# Side-chain substitutions in a minibinder against carbon monoxide dehydrogenase subunit G

The target was carbon monoxide dehydrogenase subunit G from Panacagrimonas.

Target sequence: MNIKIDLERHKTVPLSQVQLASLLTDVEGTLKKFPKLKKLNVLGAQDFRLDMHTIGSSIAKIAHDVSFGARCTLDLPKSELSWKPIPKVGNAQLEGQLRLAGEGKSTRITLRVRGELNDVPVPLMYRLVAPAFIQGKFTALIDSFLDKLTAASGSHKAQVSA

Starting binder sequence: MMEAFLKFLPIVNKIDEMDDNLDEFEEEMKKGKNPEVQTEEAKARYYFDKKIVKKLKAIATPIFAIMVILVIIEHLLKKKLHN

Here is the predicted structure of the unmutated complex.
């Protein structure tokens, strides 16, 4: 079963756009923080393949090993890091846009992810609800990603020596 | 029904997250290199949490299946009313 993904998530943090600039410029470092990432494969200067740990739920009887290619483009005037699918790479075609927008002392981080997962093994009984379930799983993953990206840049949650 | 199903998904996701965290804890226990997971207190908490997650999955799985059945029934009834 092929399942479409179309998500847009936001997070506002009390950090300046300058403090978060490495999210855009350190592409490999940013991608490495993606949740449930099993391996980040460098295919070229702008090209990566993300192999994910199994995404799913034993409750829903849905599980899939997602793999997708990402051809990255940095647009500094727009404060945007984006990616496009790489042909014939992985079992999913996912594109995305990570954008920073300054709001005084704060920054609004927006991540949009769109595309399709191929050949997701879904029990026949669950096919009607599987798209909604998978969209919910990816919403949680994207929110976790945004949390990880901002924790390393200025979070006081980091270990502080007593 | 679909609306009720969508409100149930965060609960399923939370249970799955608890299960993932327990799997990570178990891997650390097997490695034997993290003293925080080797204490009797940590092991007791792990086994307690594992029992709780197992019960939650046992409750949530039939509820999930029932909600899916109700979504299918509602979908089929809508088709008959429009045909």

All structures and outcomes here were computed predictions, and none was confirmed by experiment.

Step 1. The binder's alanine 60 and valine 71 were both changed to isoleucine. The alanine had rested on target Ile59, the valine on target Leu128 and Val129. The pair was predicted to be tolerated, without benefit, and the parent sequence stayed. Both larger side chains met the same partners as before.

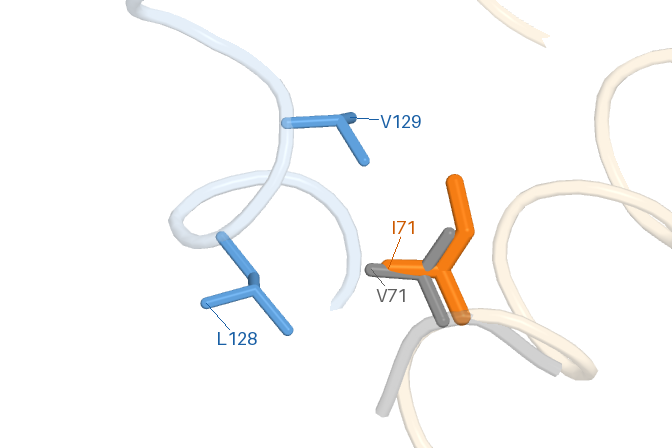
Valine 71 to isoleucine beside target Leu128 and Val129, with the old side chain gray, the new one orange and target residues blue. Each close-up shows one of several predicted models, with close polar atoms joined by dashes; the discussion ignores those that don't recur across predictions.

Step 2. Methionine 2 went to phenylalanine and phenylalanine 5 to methionine. The first had grazed target Leu128 and Val129, while the second lay against Val129. The design ranked about level and was set aside. Binder Phe2 only brushed target Leu128 and Ala132, and Met5 still covered Val129, apparently preserving the hydrophobic contact.

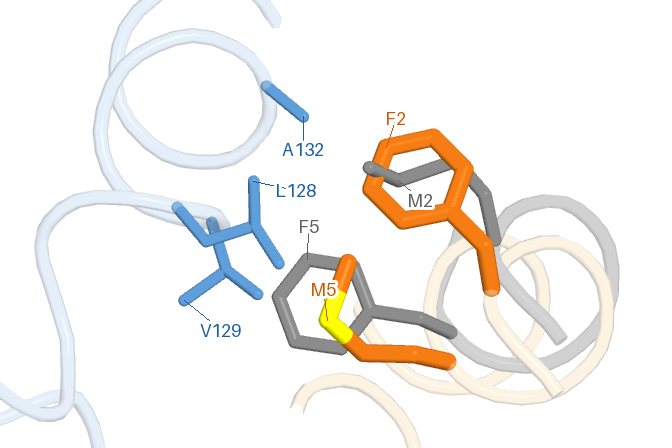
Phenylalanine 5 to methionine and methionine 2 to phenylalanine, near target Leu128, Val129 and Ala132.

Step 3. Valine 12, against target Ile59 and Phe133, became methionine, and valine 71, against target Leu128 and Val129, became phenylalanine. The variant was predicted to bind worse and was dropped. Both positions kept their partners, but binder Ile72 lost target Met125, perhaps because added bulk shifted the fit.

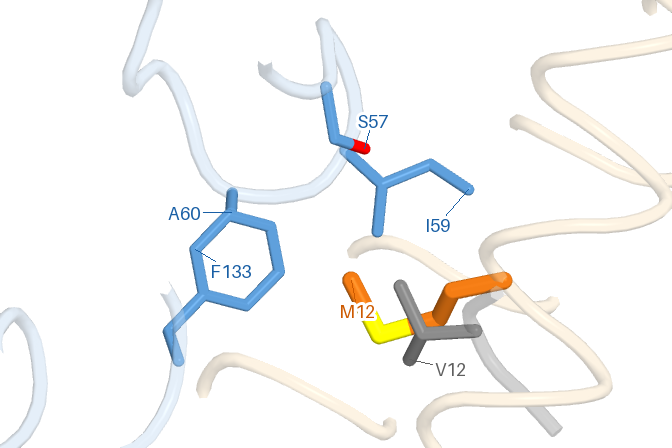
Valine 12 to methionine among target Ser57, Ile59, Ala60 and Phe133.

Step 4. Asparagine 13 to phenylalanine was paired with valine 71 to glutamine. The asparagine had scarcely reached target Phe133, Gly136 and Lys137; the valine touched Leu128 and Val129. This design ranked better and became the parent sequence. Binder Phe13 settled against all three target neighbours, while Gln71 retained only Val129. Fuller nonpolar coverage beside the glycine plausibly helped, although neither substitution was tested alone.

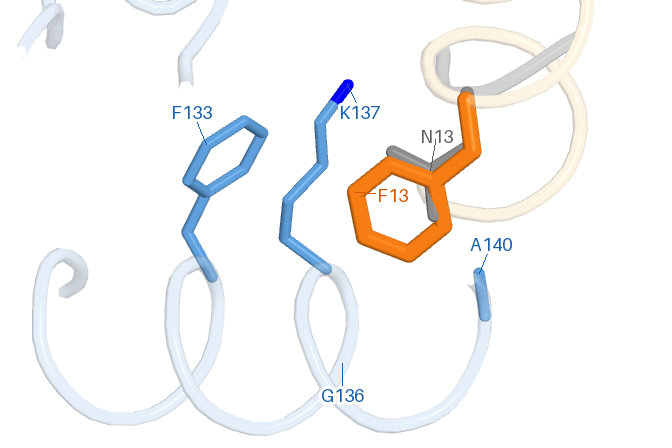
Asparagine 13 to phenylalanine facing target Phe133, Gly136, Lys137 and Ala140.

Step 5. Phenylalanine 64, which contacted target Ile59, Ala60, Tyr126 and Phe133, was changed to valine, and glutamine 71, on target Val129, to phenylalanine. The pair came out behind in the prediction and was discarded. Binder Val64 reached only Ile59. That loss probably outweighed new contacts from binder Phe71 to target Leu128 and binder Ile69 to target Met125.

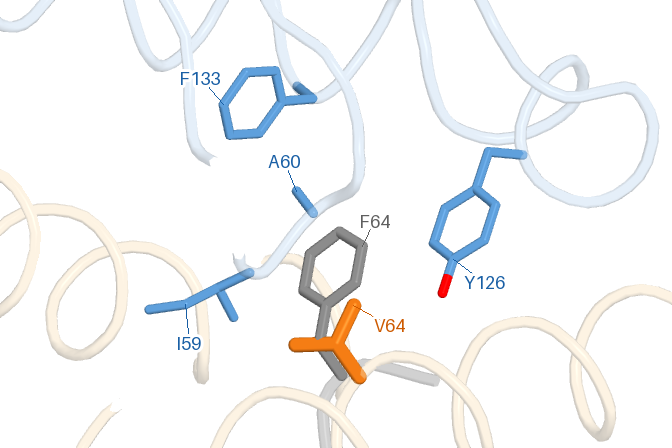
Phenylalanine 64 to valine with target Ile59, Ala60, Tyr126 and Phe133.

Step 6. Glutamate 27, which skirted target His53, went to isoleucine, and phenylalanine 64, between the target's Ile59 loop and Tyr126 helix, to tyrosine. The design was predicted to bind better, and both substitutions were carried forward. Binder Tyr64 kept the four earlier partners and added target Val129, which binder Val68 released. Ile27 remained marginal, making the tyrosine the likelier contributor.

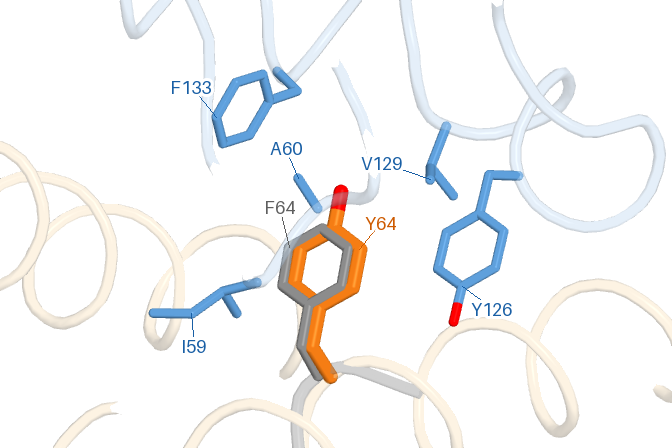
Phenylalanine 64 to tyrosine among target Ile59, Ala60, Tyr126, Val129 and Phe133.

Step 7. Methionine 1, then without a steady target contact, became leucine, and tyrosine 64, with its five partners, returned to phenylalanine. The variant ranked far worse and was rejected. Binder Leu1 found no lasting partner, and Phe64 lacked the contact with target Val129. This suggested that the tyrosine hydroxyl mattered, perhaps by positioning the ring, though no hydrogen bond from it to the target was seen.

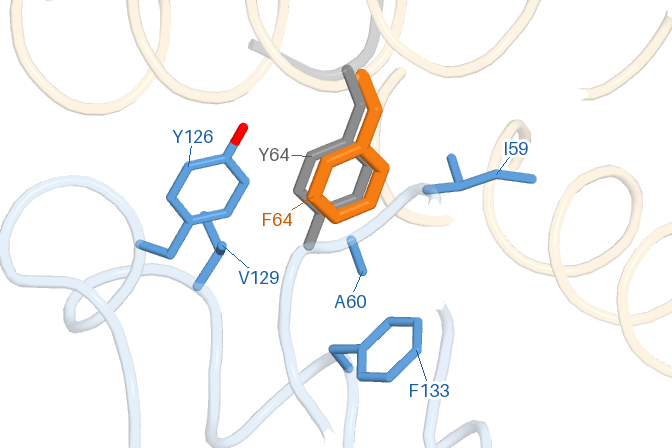
Tyrosine 64 to phenylalanine among target Ile59, Ala60, Tyr126, Val129 and Phe133.

Step 8. Alanine 65 to valine accompanied valine 68 to isoleucine. The alanine had grazed target Tyr126, and the valine lay on Met125 and Tyr126. The pair was predicted to be severely damaging and was not kept. Binder Val65 made only glancing contacts and Ile68 gained target Val129, while binder Tyr64 lost Val129 and Phe133. The larger neighbours may have crowded the tyrosine.

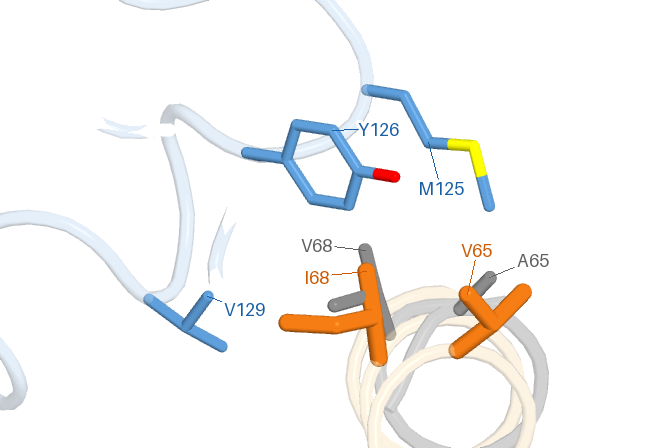
Valine 68 to isoleucine and alanine 65 to valine, beside target Met125, Tyr126 and Val129.

Step 9. Phenylalanine 5, on target Val129, was changed to glutamate, and tyrosine 64, spanning the target's loop and helix, to tryptophan. Predicted binding was far worse, so the parent sequence stood. Binder Glu5 held no steady contact, as might be expected of a charge facing a nonpolar patch. Binder Trp64 hydrogen-bonded to the backbone of target Ala60 but lost Tyr126 and Phe133. Either substitution could have been responsible.

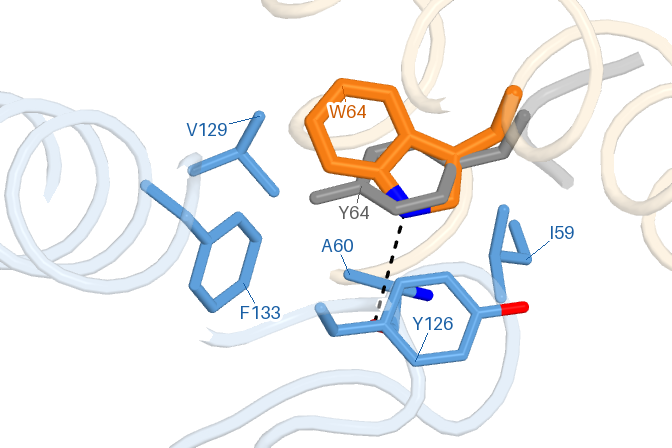
Tyrosine 64 to tryptophan with target Ile59, Ala60, Tyr126, Val129 and Phe133.

Step 10. Leucine 9, against target Phe133, went to alanine, and threonine 61, at the fringe of target Ile59 and Lys61, to leucine. The design came out far behind in the prediction and was dropped. Binder Ala9 made no stable contact, Leu61 stayed peripheral, and Tyr64 lost target Val129. Removing the leucine from Phe133 probably hurt, even though binder Val12 now touched that ring.

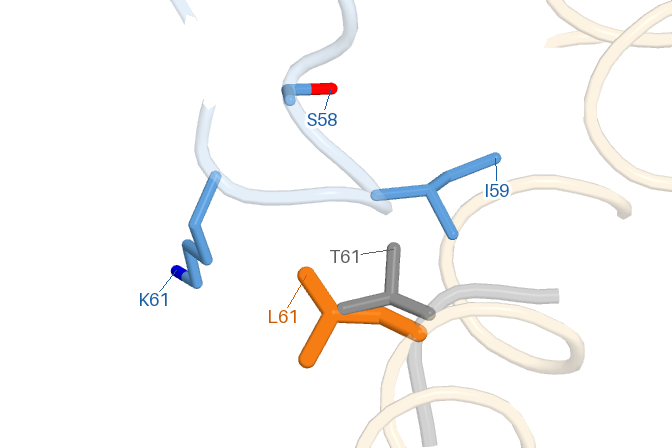
Threonine 61 to leucine near target Ser58, Ile59 and Lys61.

Step 11. Aspartate 20, salt-bridged to target Lys36, became tyrosine, and tyrosine 64, in its hydrophobic site, became tryptophan. The variant ranked far worse and was discarded. Binder Tyr20 touched Lys36 without pairing its charge. Binder Trp64 again bonded to the backbone of target Ala60, this time losing Tyr126 and Val129. The hydrogen bond seemingly could not offset the combined losses.

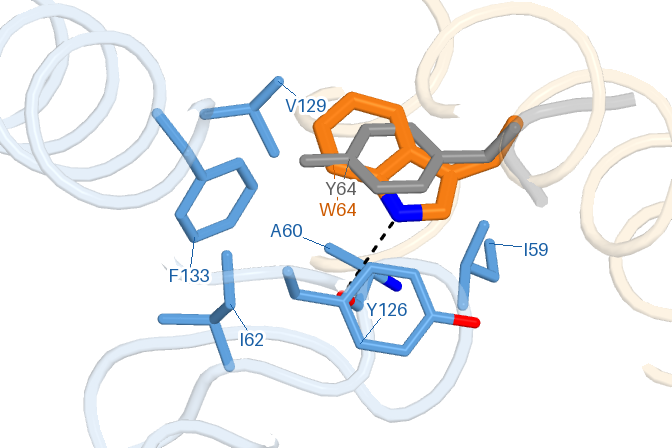
Tyrosine 64 to tryptophan with target Ile59, Ala60, Ile62, Tyr126, Val129 and Phe133.

Step 12. Leucine 6, which brushed target Ala132, and alanine 60, on target Ile59, were each changed to glycine. The substitutions were predicted to be tolerated but were not adopted. Binder Gly6 had no steady partner, Gly60 hardly reached Ile59, and Val68 regained target Val129. The two deleted side chains appeared to contribute little.

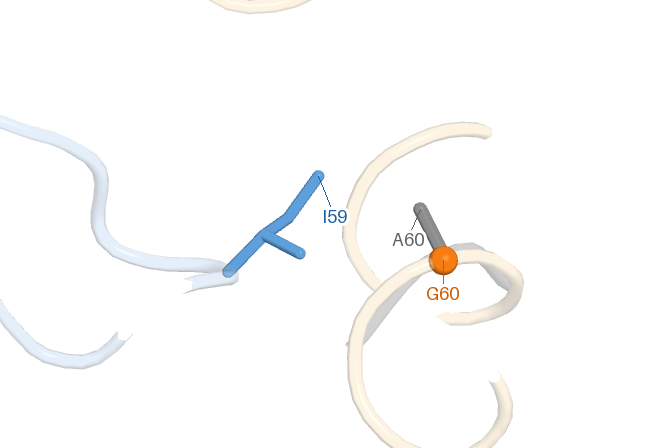
Alanine 60 to glycine beside target Ile59.

Step 13. Tyrosine 64 to serine was combined with isoleucine 72 to tyrosine. The former had bridged five target residues, and the latter touched Met125. The design was predicted to bind far worse and was rejected. Binder Ser64 retained only target Ile59, hydrogen-bonding to its backbone. Binder Tyr72 reached target Leu124 and Met125, while Gln71 lost Val129. Vacating the aromatic site was the likeliest cost.

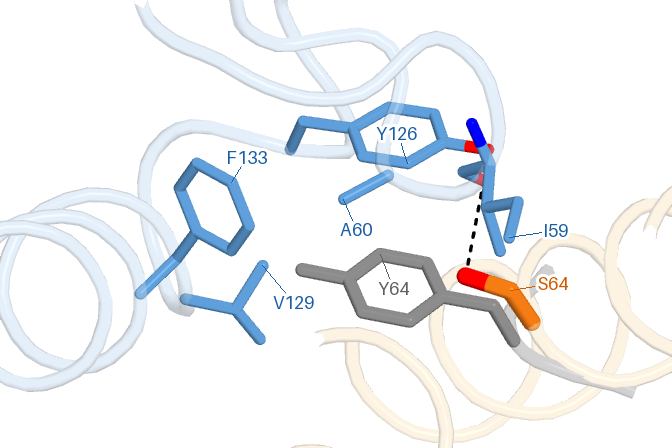
Tyrosine 64 to serine among target Ile59, Ala60, Tyr126, Val129 and Phe133.

Step 14. Lysine 57, alongside target Ile59, went to glutamine, and tyrosine 64, in the cluster around that residue, to arginine. The variant ranked far worse, leaving the parent sequence unchanged. The binder could not be placed reliably, so contacts offered no explanation. A charged arginine may have suited the nonpolar site poorly.

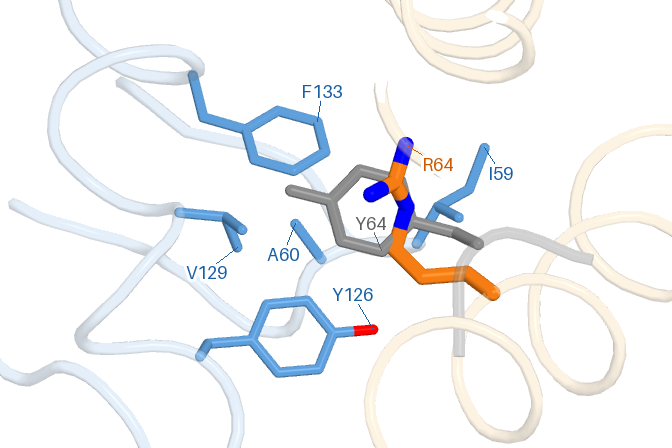
Tyrosine 64 to arginine with target Ile59, Ala60, Tyr126, Val129 and Phe133.

Step 15. Phenylalanine 13, against target Phe133, Gly136 and Lys137, became leucine, and aspartate 49, without a steady target partner, became asparagine. The pair was predicted to be advantageous and entered the parent sequence. Leu13 kept all three contacts, and Asn49 gained none. Binder Leu9 reached target Ala132, Glu24 paired with target Lys148, and Asp20 replaced binder Asp16 in the salt bridge to Lys137, although Tyr64 lost Phe133. The smaller leucine may have let the first helix settle more favorably.

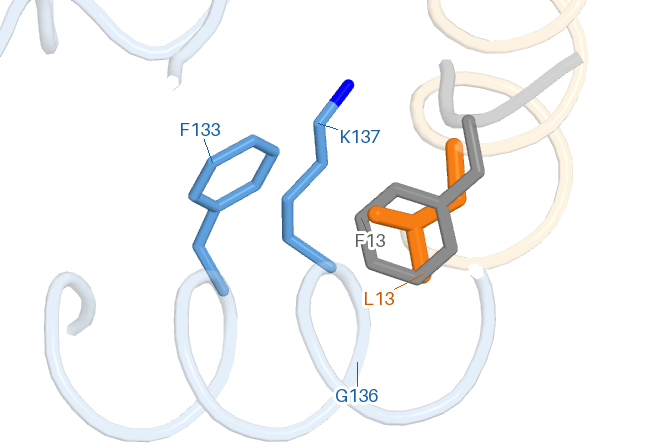
Phenylalanine 13 to leucine facing target Phe133, Gly136 and Lys137.

Step 16. Leucine 13, on that same patch, returned to phenylalanine, and aspartate 20, paired with target Lys36 and Lys137, went to glutamate. The design came out behind in the prediction and was not kept. Phe13 held the same partners, but Glu20 bridged only Lys36, with Lys137 returning to binder Asp16. Binder Leu9, Glu24 and Ile27 lost target Ala132, Lys148 and His53, respectively. Either larger side chain could have unseated the helix.

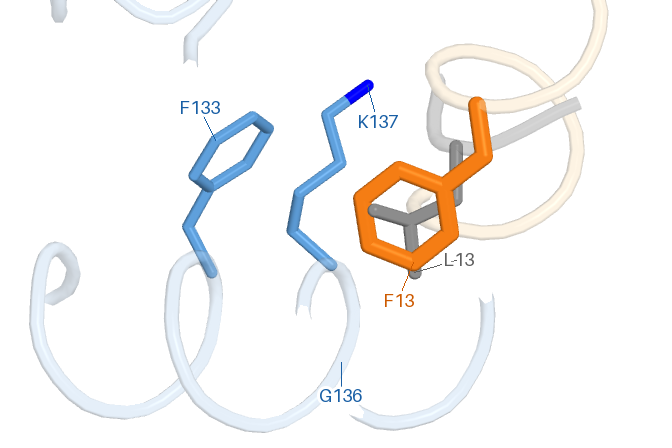
Leucine 13 to phenylalanine facing target Phe133, Gly136 and Lys137.

Step 17. Glutamate 24, salt-bridged to target Lys148, was changed to glutamine, and lysine 57, on target Ile59, to glutamate. The ranking was essentially unchanged, and the parent sequence remained. Gln24 lost the bridge, while Glu57 still touched Ile59, presumably through its methylene groups. Binder Asp16 traded its hydrogen bond to target Ser57 for a salt bridge with Lys137, possibly compensating.

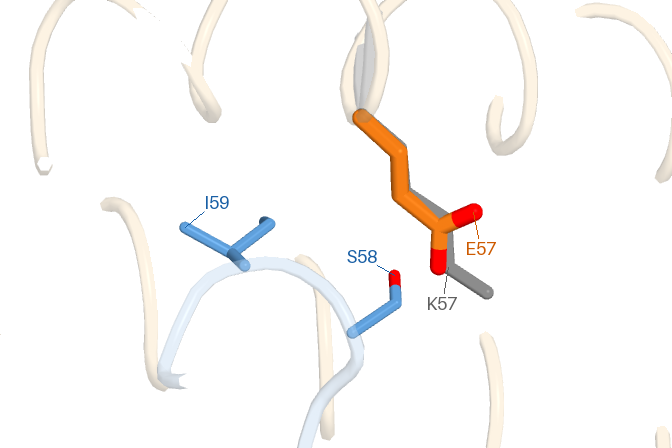
Lysine 57 to glutamate beside target Ser58 and Ile59.

The best design emerged from step 15 and was predicted to bind far better than the starting binder, with a confidently modelled interface. It carried asparagine 13 to leucine, glutamate 27 to isoleucine, aspartate 49 to asparagine, phenylalanine 64 to tyrosine and valine 71 to glutamine.

Final binder sequence: MMEAFLKFLPIVLKIDEMDDNLDEFEIEMKKGKNPEVQTEEAKARYYFNKKIVKKLKAIATPIYAIMVILQIIEHLLKKKLHN

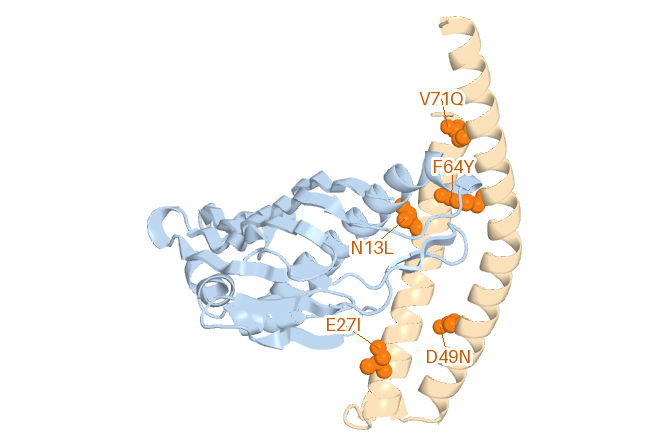
The final complex, with the target pale blue, the binder pale orange and side chains that differ from the start as orange spheres.

The predictions favored a binder that covered the hydrophobic surface formed by target Ile59, Ala60 and the helical stretch from Met125 to Phe133. Because substitutions came in pairs, individual preferences remained inferences. The clearest was for tyrosine at binder position 64, spanning loop and helix, with the compact Ala65 and Val68 beside it. On the binder's first helix, the favored pattern was a hydrophobic residue at position 5, leucines at 9 and 13 against target Phe133, and aspartate at 20 between target Lys36 and Lys137. Binder positions 2, 6, 24, 57 and 60 accepted the changes tried.

The predictions disfavored every design that replaced binder Tyr64, even where a new backbone hydrogen bond formed. They also went against designs that enlarged positions 65 and 68, shortened Leu9, replaced Asp20, or placed glutamate at 5 or phenylalanine at 71.